The starting design was a 69-residue minibinder against B9 domain-containing protein 2 from Rhabditida, with two helices lying across the target's strands. All structures and outcomes described here are unverified predictions from a structural model, not measurements.

Target sequence: MAEVFVSGQILSARGFGDNRLSIRYQLSFGGGWRVVQGESEGQTQTDCPSVFENAHFAHPIDLHLATSSIQGWPRLLLQIWHHDNYGRQEIAGYGTLLLPTSPGKHVLTSGCWRPKGSWREEMMHKLVGGGLQLTSLSALEDPSIREKIVSVSAGVVKFELNIITKNFQRYGILC

Starting design: DDEREERFFISQLRFFIRAYRAFKEDDDDDEENFRLLRELLREYYRRYRRRYRGKSSDIADEVRKVLKD

This is the structural model for those sequences.
């Protein structure tokens, strides 16, 4: 059984407009994979930076995964949530992060996006907040669904991840 | 804040200790990855000690015990 240890953090986010953000994440992987230890989903605390600063989370990611196959390599599915001054939550964007396949330290960013609305919907978003939400996260997992969604760029989320592999040579995988 | 960052370091050190113990128990075939793991554990320990110098902590003792081996 090959094993992957993922250690690091969701470091920060920027470029989503308002800096009052939290990130929900969940792990997605193929059928040959399982979680040995760690949380397969979670949510950062909401950060309230000054106007000039990125949202900073320092949210730990600690995962121990096992697999019989390299197919369906793990990825993180991301939802970036904006929190207004009245306690309301609204989606700011979506993203994915394919976990690195090579051992070592990685500093990574996920370019995020949001569904694009009509001209009226975009005006409403700018004037009063709120936005389009996906009814399902399947667009983050399935490229055929993702390509059907008209979207615009949103901000980026920054990660620091350390990848350690064990027993991968038995499957002809050079890390 | 400092409390969040300290919890992050402690969490990472505990994770590396668990991984270190898993390698020690049963696998000679991953010497390069074990060396990488030791280097990462030492790096994070040095960063923790530098940041929180003078704090007494069980995690520091546990890291030293593990790396002795």
């Amino acid at each position: 059984m090959a094993e992957v240890f993922v250690s690091g953090q969701i470091l920060s986010a920027r470029g989503f407009g308002d800096n009052r953000l939290s990130i929900r994440y969940q792990l997605s992987f193929g059928g040959g994979w399982r979680v040995v230890q760690g949380e397969s989903e979670g949510q950062t605390q909401t950060d309230c930076p000054s106007v000039f600063e990125n949202a900073h989370f320092a949210h730990p990611i600690d995962l121990h995964l096992a697999t019989s196959s390299i197919q369906g390599w793990p990825r993180l599915l991301l939802q970036i949530w904006h929190h207004d001054n009245y306690g309301r939550q609204e989606i700011a964007g979506y993203g994915t992060l394919l976990l690195p396949t090579s051992p070592g330290k990685h500093v990574l960013t996920s370019g995020c996006w949001r569904p694009k609305g009509s001209w009226r919907e975009e005006m409403m978003h700018k004037l009063v907040g709120g936005g389009l939400q996906l009814t399902s996260l399947s667009a983050l997992e399935d490229p055929s669904i993702r390509e059907k969604i008209v979207s615009v760029s949103a901000g980026v989320v920054k990660f620091e991840l350390n990848i350690i592999t064990k027993n991968f040579q038995r499957y002809g995988i050079l890390c | 804040d400092d409390e969040r960052e300290e919890r992050f370091f402690i969490s990472q050190l505990r994770f590396f200790i668990r991984a270190y113990r898993a390698f020690k128990e049963d696998d000679d075939d991953d010497e390069e990855n074990f060396r990488l793991l030791r280097e990462l554990l030492r790096e994070y320990y040095r960063r923790y000690r530098r940041r929180y110098r003078g704090k007494s902590s069980d995690i520091a003792d546990e890291v030293r015990k593990v790396l002795k081996d």

On the binder's first helix, Phe8 rested on the target's Gln9 and Pro60, and Phe15 covered the target's Phe5, Val6, Ser7, Asp62 and Leu63. Asp26, in the connecting loop, formed a salt bridge with the target's Lys166. The second helix set leucines against the target's Pro103, Gly104, Asn162 and Ile164, with polar contacts on either side.

## Candidate 1: loop and second helix

The variant carrying D26K, N33A, E43G and R47F showed far poorer predicted binding than the starting design. Asp26 and Glu43 had paired with the target's Lys166 and Lys105, Asn33 had hydrogen-bonded to its Thr165, and Arg47 had sat near Lys105, a like charge. The variant had no reliable placement, so its contacts could not be read. Giving up the salt bridges and hydrogen bonds together probably outweighed any relief from removing the arginine.

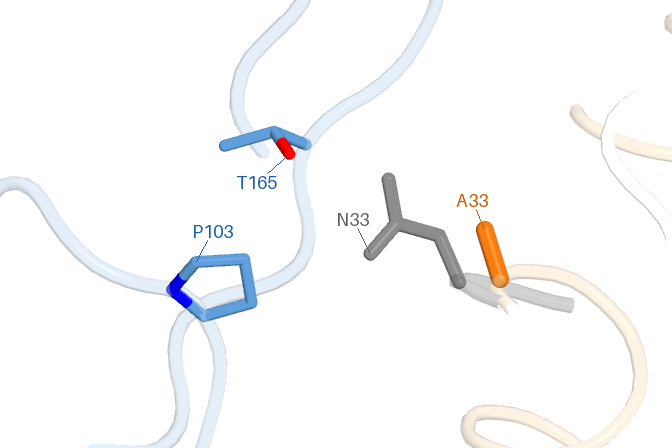
N33A overlaid on the earlier design's pose near the target's Pro103 and Thr165, with the old side chain gray, the new one orange and target residues blue. Throughout, dashed lines are the polar contacts of just the one model drawn; the text goes by what most predictions agree on, which may be fewer bonds.

## Candidate 2: positions 4 and 40

Together, R4L and L40E severely compromised predicted affinity, and the model could not place the binder with confidence. Arg4 had hydrogen-bonded to the target's Gln45 and the backbone of His56, which a leucine side chain cannot do. Leu40 had lain against the target's Asn162 and Ile164, where a carboxylate might be costly to bury. Either replacement could have been responsible.

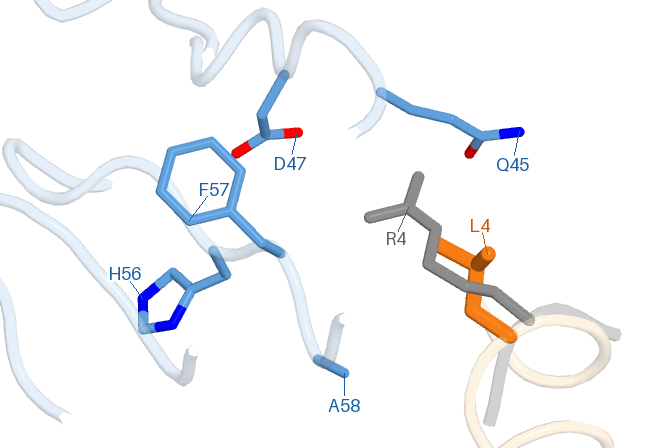
R4L with the target's Gln45, Asp47, His56, Phe57 and Ala58.

## Candidate 3: position 33

By the model's reckoning, the N33Q variant was a much stronger binder than the running best. Glutamine kept asparagine's hydrogen bonds to the target's Thr165, including its backbone, and added packing against Pro103 and Thr165. The extra methylene apparently let the side chain fill more space while its amide still reached the same partner. Elsewhere, the binder's Arg4 settled against the target's Ala58, and its Asp28 paired with the target's Arg170. N33Q was carried forward.

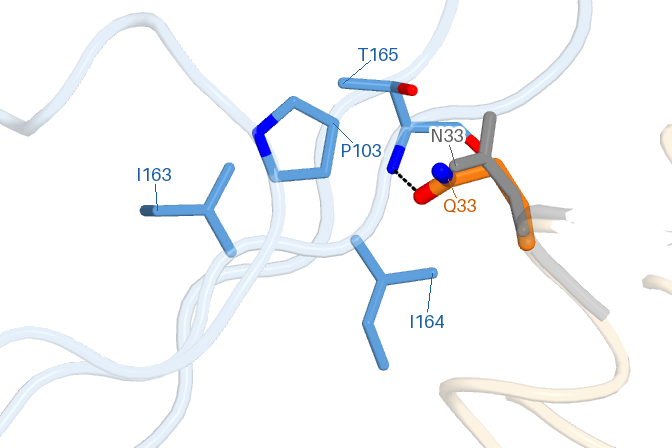
N33Q with the target's Pro103, Ile163, Ile164 and Thr165.

## Candidate 4: both helices and the loop

With A19S, D30S, E43A and Y44L, the complex was expected to form far less readily, and no dependable pose emerged. Ala19 had made a nonpolar contact with the target's Phe5, while Asp30 only grazed its Gln169. Alanine at 43 could not keep the salt bridge to the target's Lys105, nor leucine at 44 the hydrogen bond to its Asn162. These losses could not be weighed separately.

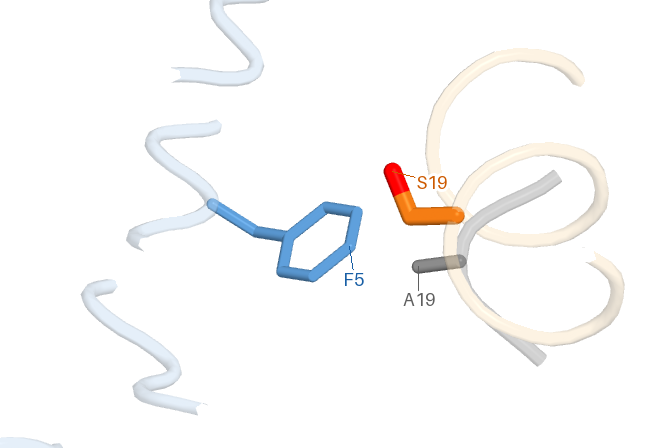
A19S overlaid on the earlier design's pose beside the target's Phe5.

## Candidate 5: both helices

The combination of F16M, A19W, Q33R and Y44N sharply lowered predicted affinity and left the binder's position uncertain. Phe16 had covered the target's Ser7 and Ile164, and Tyr44 had reached its Asn162. Tryptophan may have been too bulky where alanine met the target's Phe5, and arginine may have been unable to reproduce glutamine's fit at the target's Thr165.

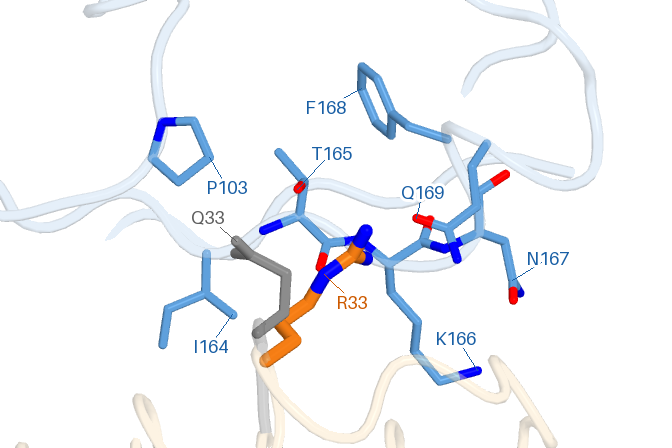
Q33R overlaid on the earlier design's pose, with the target's Pro103 and Ile164 through Gln169.

## Candidate 6: positions 8, 15, 36 and 37

Per the model, binding after F8W, F15E, L36R and L37K moved steeply downward from the running best. All the original side chains had been hydrophobic contacts: Phe8 around the target's Pro60, Phe15 across its Ser7, Asp62 and neighbors, and the leucines on its Pro103, Gly104 and Ile164. No trustworthy pose remained. Burying charges was the likely problem, particularly a glutamate beside the target's Asp62.

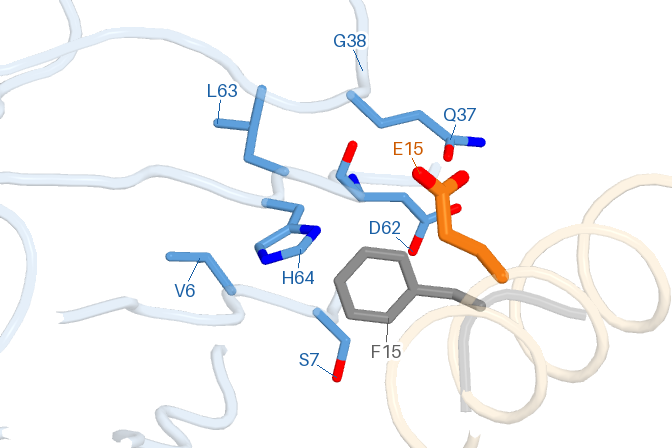
F15E overlaid on the earlier design's pose, with target residues including Val6, Ser7, Asp62, Leu63 and His64.

## Candidate 7: positions 15, 26, 28 and 37

The variant with F15M, D26A, D28G and L37A showed essentially unchanged predicted binding. Methionine kept phenylalanine's contacts with the target's Ser7, Asp62 and Leu63, exchanging Phe5 and Val6 for His64. Ala37 still touched the target's Ile164. The loop lost its salt bridges to the target's Lys166 and Arg170, which suggested that they were dispensable, although new packing by the binder's Phe16, Arg18 and Ala22 may have compensated. The running best stood.

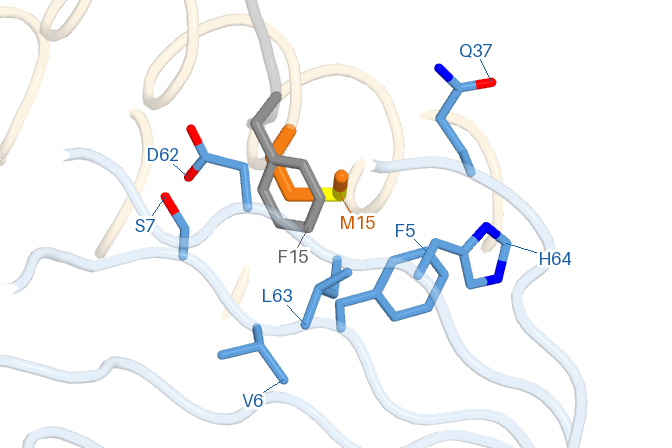
F15M with target residues including Phe5, Ser7, Asp62, Leu63 and His64.

## Candidate 8: the first helix

I10L, Q12T, F16L and A22I together boosted predicted affinity. Ala22 had scarcely reached the target's Phe5 and Lys166, whereas the larger isoleucine packed against both. Thr12 gave up glutamine's contacts with the target's Gly8 but kept a hydrogen bond to Asp62 and packed against it. Leu16 only brushed the target's Ser7 and no longer reached Ile164, and position 10 stayed clear of the target. Filling the space at 22 was a plausible contribution, but was not isolated. All four replacements entered the running best.

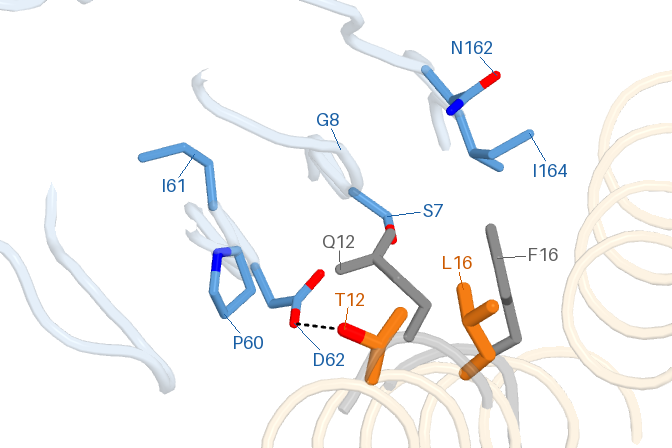
Q12T and F16L with target residues including Ser7, Gly8, Asp62 and Ile164.

## Candidate 9: positions 18, 33, 40 and 44

The model rated the variant with R18N, Q33I, L40M and Y44N a much weaker binder than the running best. Ile33 lay on the target's Ile164, having lost glutamine's hydrogen bonds to Thr165 and its packing on Pro103. Asn18 still bonded to the target's Gln37, but not to His64 as arginine had. Met40 preserved the contact with the target's Asn162, and Asn44 lost what had become only a light touch. Given the earlier effect of N33Q, losing that amide was the leading suspect.

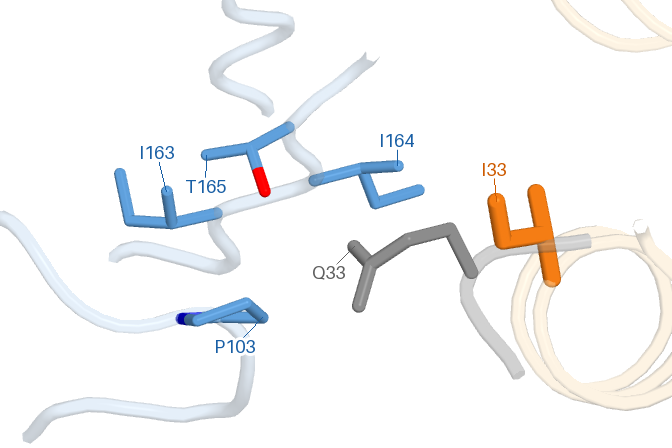
Q33I with the target's Pro103, Ile163, Ile164 and Thr165.

## Candidate 10: positions 30 and 44

After D30Q and Y44T, the complex was expected to form about as readily as before. Gln30 traded aspartate's hydrogen bond to the backbone of the target's Asn167 for packing on Lys166. Thr44 made no lasting contact, but tyrosine had only skimmed the target's Ser7, Gly8 and Asn162. Neither original side chain appeared essential in this setting, and neither replacement was kept.

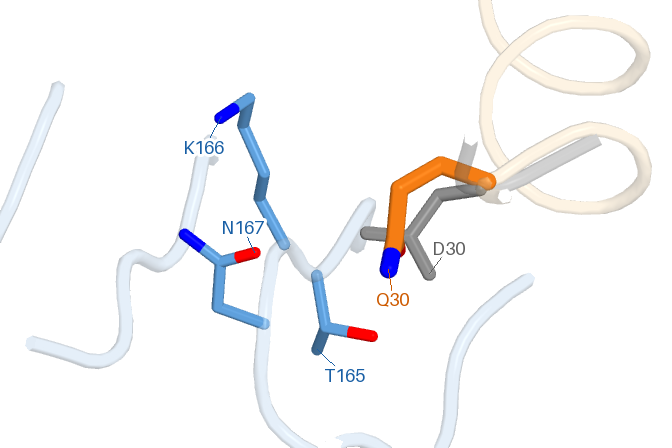
D30Q with the target's Thr165, Lys166 and Asn167.

## Candidate 11: positions 1 and 47

D1F and R47K left predicted affinity about where it was. Position 1 did not engage the target with either side chain. Lys47 lost arginine's salt bridge to the target's Glu160 and remained near the like charge of its Lys105. Meanwhile, the binder's Arg4 gained contacts with the target's Asp47 and His56, and Thr12 let go of the target's Asp62. These shifts may have balanced out, and the running best was retained.

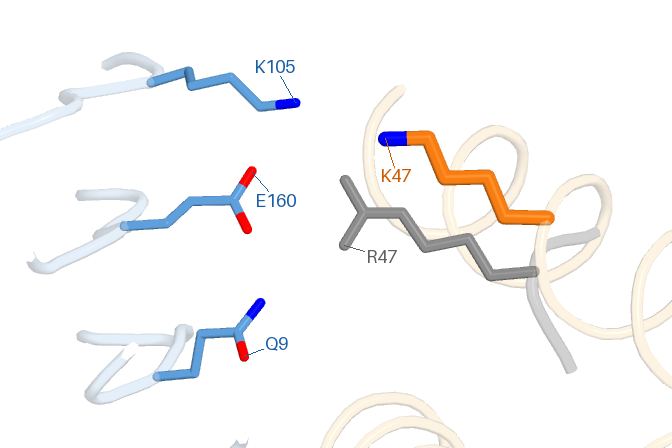
R47K with the target's Gln9, Lys105 and Glu160.

## Candidate 12: first helix and loop

Per the model, binding after F8M, F15K, I22Q and D30T fell far below the running best, with no well-defined pose. Phe8 had rested on the target's Pro60, Ile22 on its Phe5 and Lys166, and Asp30 had bonded to its Asn167 backbone. Lysine at 15 might have been expected to suit the target's Asp62, but this site probably penalized a buried charge of either sign. The accompanying replacements left that inference open.

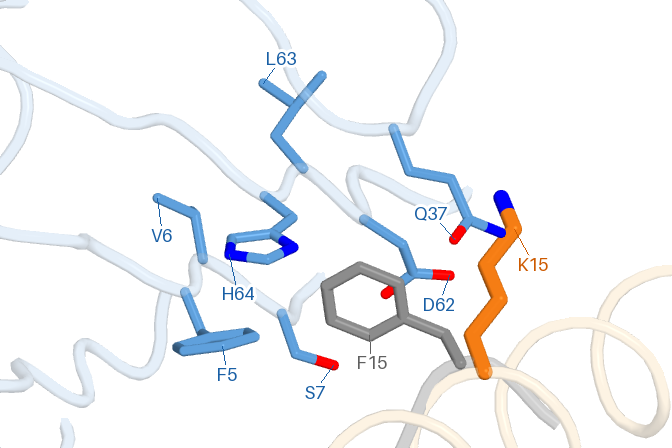
F15K overlaid on the earlier design's pose, with target residues including Ser7, Asp62, Leu63 and His64.

## Candidate 13: positions 22 and 40

The I22E and L40A variant showed much the same predicted binding as the running best. Glu22 lost isoleucine's packing on the target's Phe5 and Lys166 and came near the like-charged Glu3, but its backbone hydrogen-bonded to Lys166. Ala40 still touched the target's Asn162, and the binder's Arg4 gained contacts around the target's Asp47. A large hydrophobic side chain thus seemed optional at both positions. The pair was not adopted.

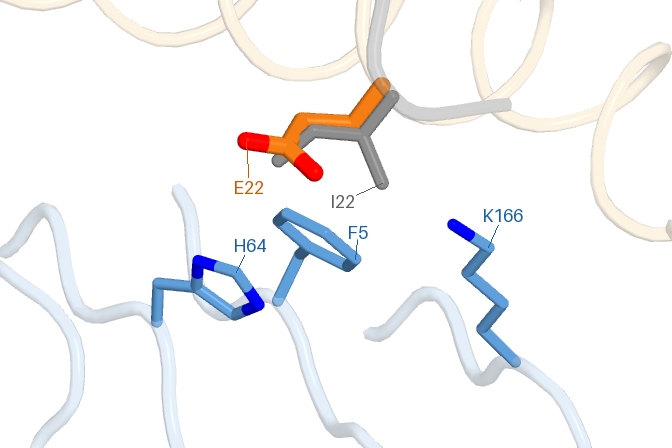
I22E with the target's Phe5, His64 and Lys166.

## Candidate 14: positions 26 and 37

D26S with L37A strengthened predicted affinity. Serine replaced aspartate's salt bridge and packing at the target's Lys166 with a hydrogen bond, and Ala37 drew back to a slight contact with its Ile164. The binder's Arg4 gained a salt bridge to the target's Asp47 and a bond to the His56 backbone, Phe8 reached the target's Gly8, and Thr12 left its Asp62. Smaller side chains may have let the binder settle differently, but similar shifts had accompanied unchanged outcomes, so the contacts did not fully explain the gain. Both replacements were carried forward.

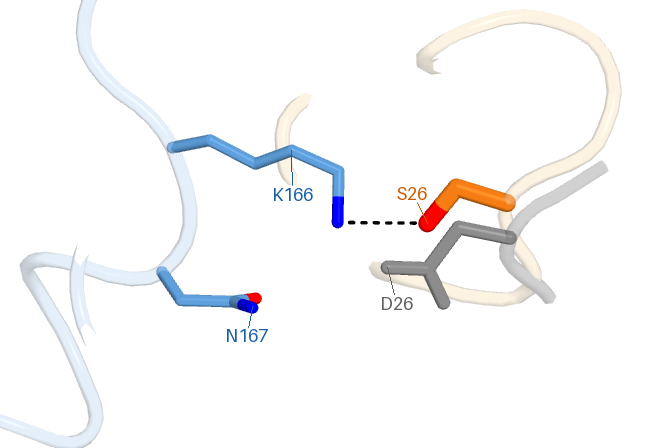
D26S with the target's Lys166 and Asn167.

## Candidate 15: positions 4 and 15

By the model's reckoning, the R4K and F15H variant was about as good a binder as the running best. Lysine retained arginine's salt bridge to the target's Asp47 and hydrogen bond to the His56 backbone. His15 covered less surface than phenylalanine, but still lay on the target's Ser7, Asp62 and Leu63 and added hydrogen bonds to the backbone of Val6 and Leu63. Those bonds probably offset the lost packing. The running best was unchanged.

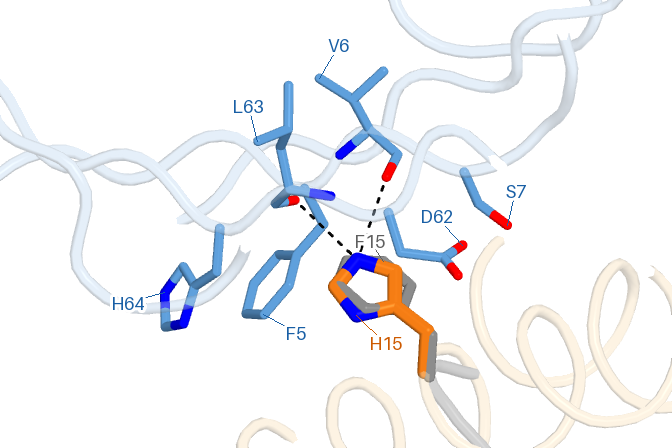
F15H with the target's Phe5, Val6, Ser7, Asp62, Leu63 and His64.

## Candidate 16: positions 2, 8, 15 and 34

With D2A, F8A, F15M and F34L, the complex was expected to form less readily. Positions 2 and 34 had no steady target contact before or after. Phe8 had spanned the target's Gly8, Gln9, Ala58 and Pro60, whereas alanine reached only Ala58. Met15 again gave up the target's Phe5 and Val6. Because F15M had been tolerated in another combination, removing the ring at position 8 was the likelier cause. These replacements were dropped.

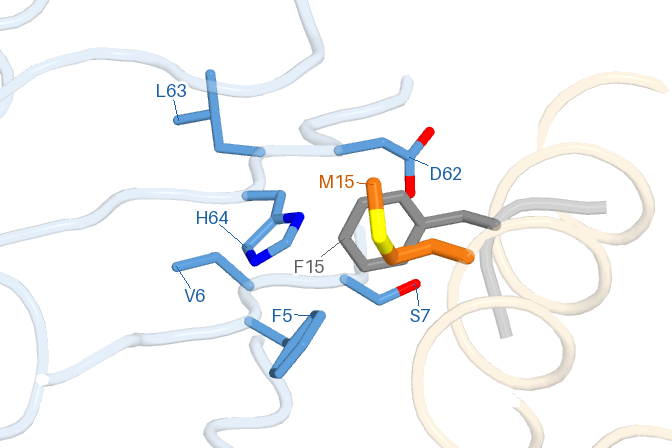
F15M with the target's Phe5, Val6, Ser7, Asp62, Leu63 and His64.

## The resulting design

Candidate 14 was the overall best, carrying I10L, Q12T, F16L, A22I, D26S, N33Q and L37A. Its interface was modelled with confidence, and it was predicted to bind far better than the starting design.

Final design: DDEREERFFLSTLRFLIRAYRIFKESDDDDEEQFRLARELLREYYRRYRRRYRGKSSDIADEVRKVLKD

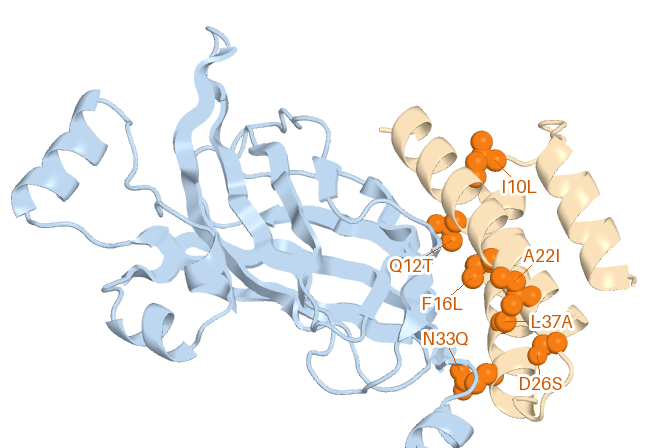
The whole final complex, with the target pale blue, the binder pale orange and side chains that differ from the start as orange spheres.

## What the predictions favor

The clearest preference was for glutamine at binder position 33, packing on the target's Pro103 while hydrogen-bonding to Thr165. It was the only replacement tested alone, so the other preferences are less certain.

On the first helix, the predictions favored a positive side chain at 4 for the target's Asp47 and His56 backbone, and phenylalanine at 8 over its Pro60. Position 15 suited a sizeable uncharged side chain across the target's Ser7, Asp62 and Leu63: phenylalanine, with histidine or methionine tolerated in some combinations. Arg18 at the target's Gln37 and His64, Ala19 at its Phe5, Leu36 at its Pro103 and Glu43 at its Lys105 are worth keeping, since every candidate that replaced them fared badly.

Binder positions 22, 30, 40, 44 and 47 allowed some variation, and small side chains suited 26 and 37. The predictions argued against charges at 15, 36, 37 or 40, against shrinking the ring at 8, and against giving up the amide at 33.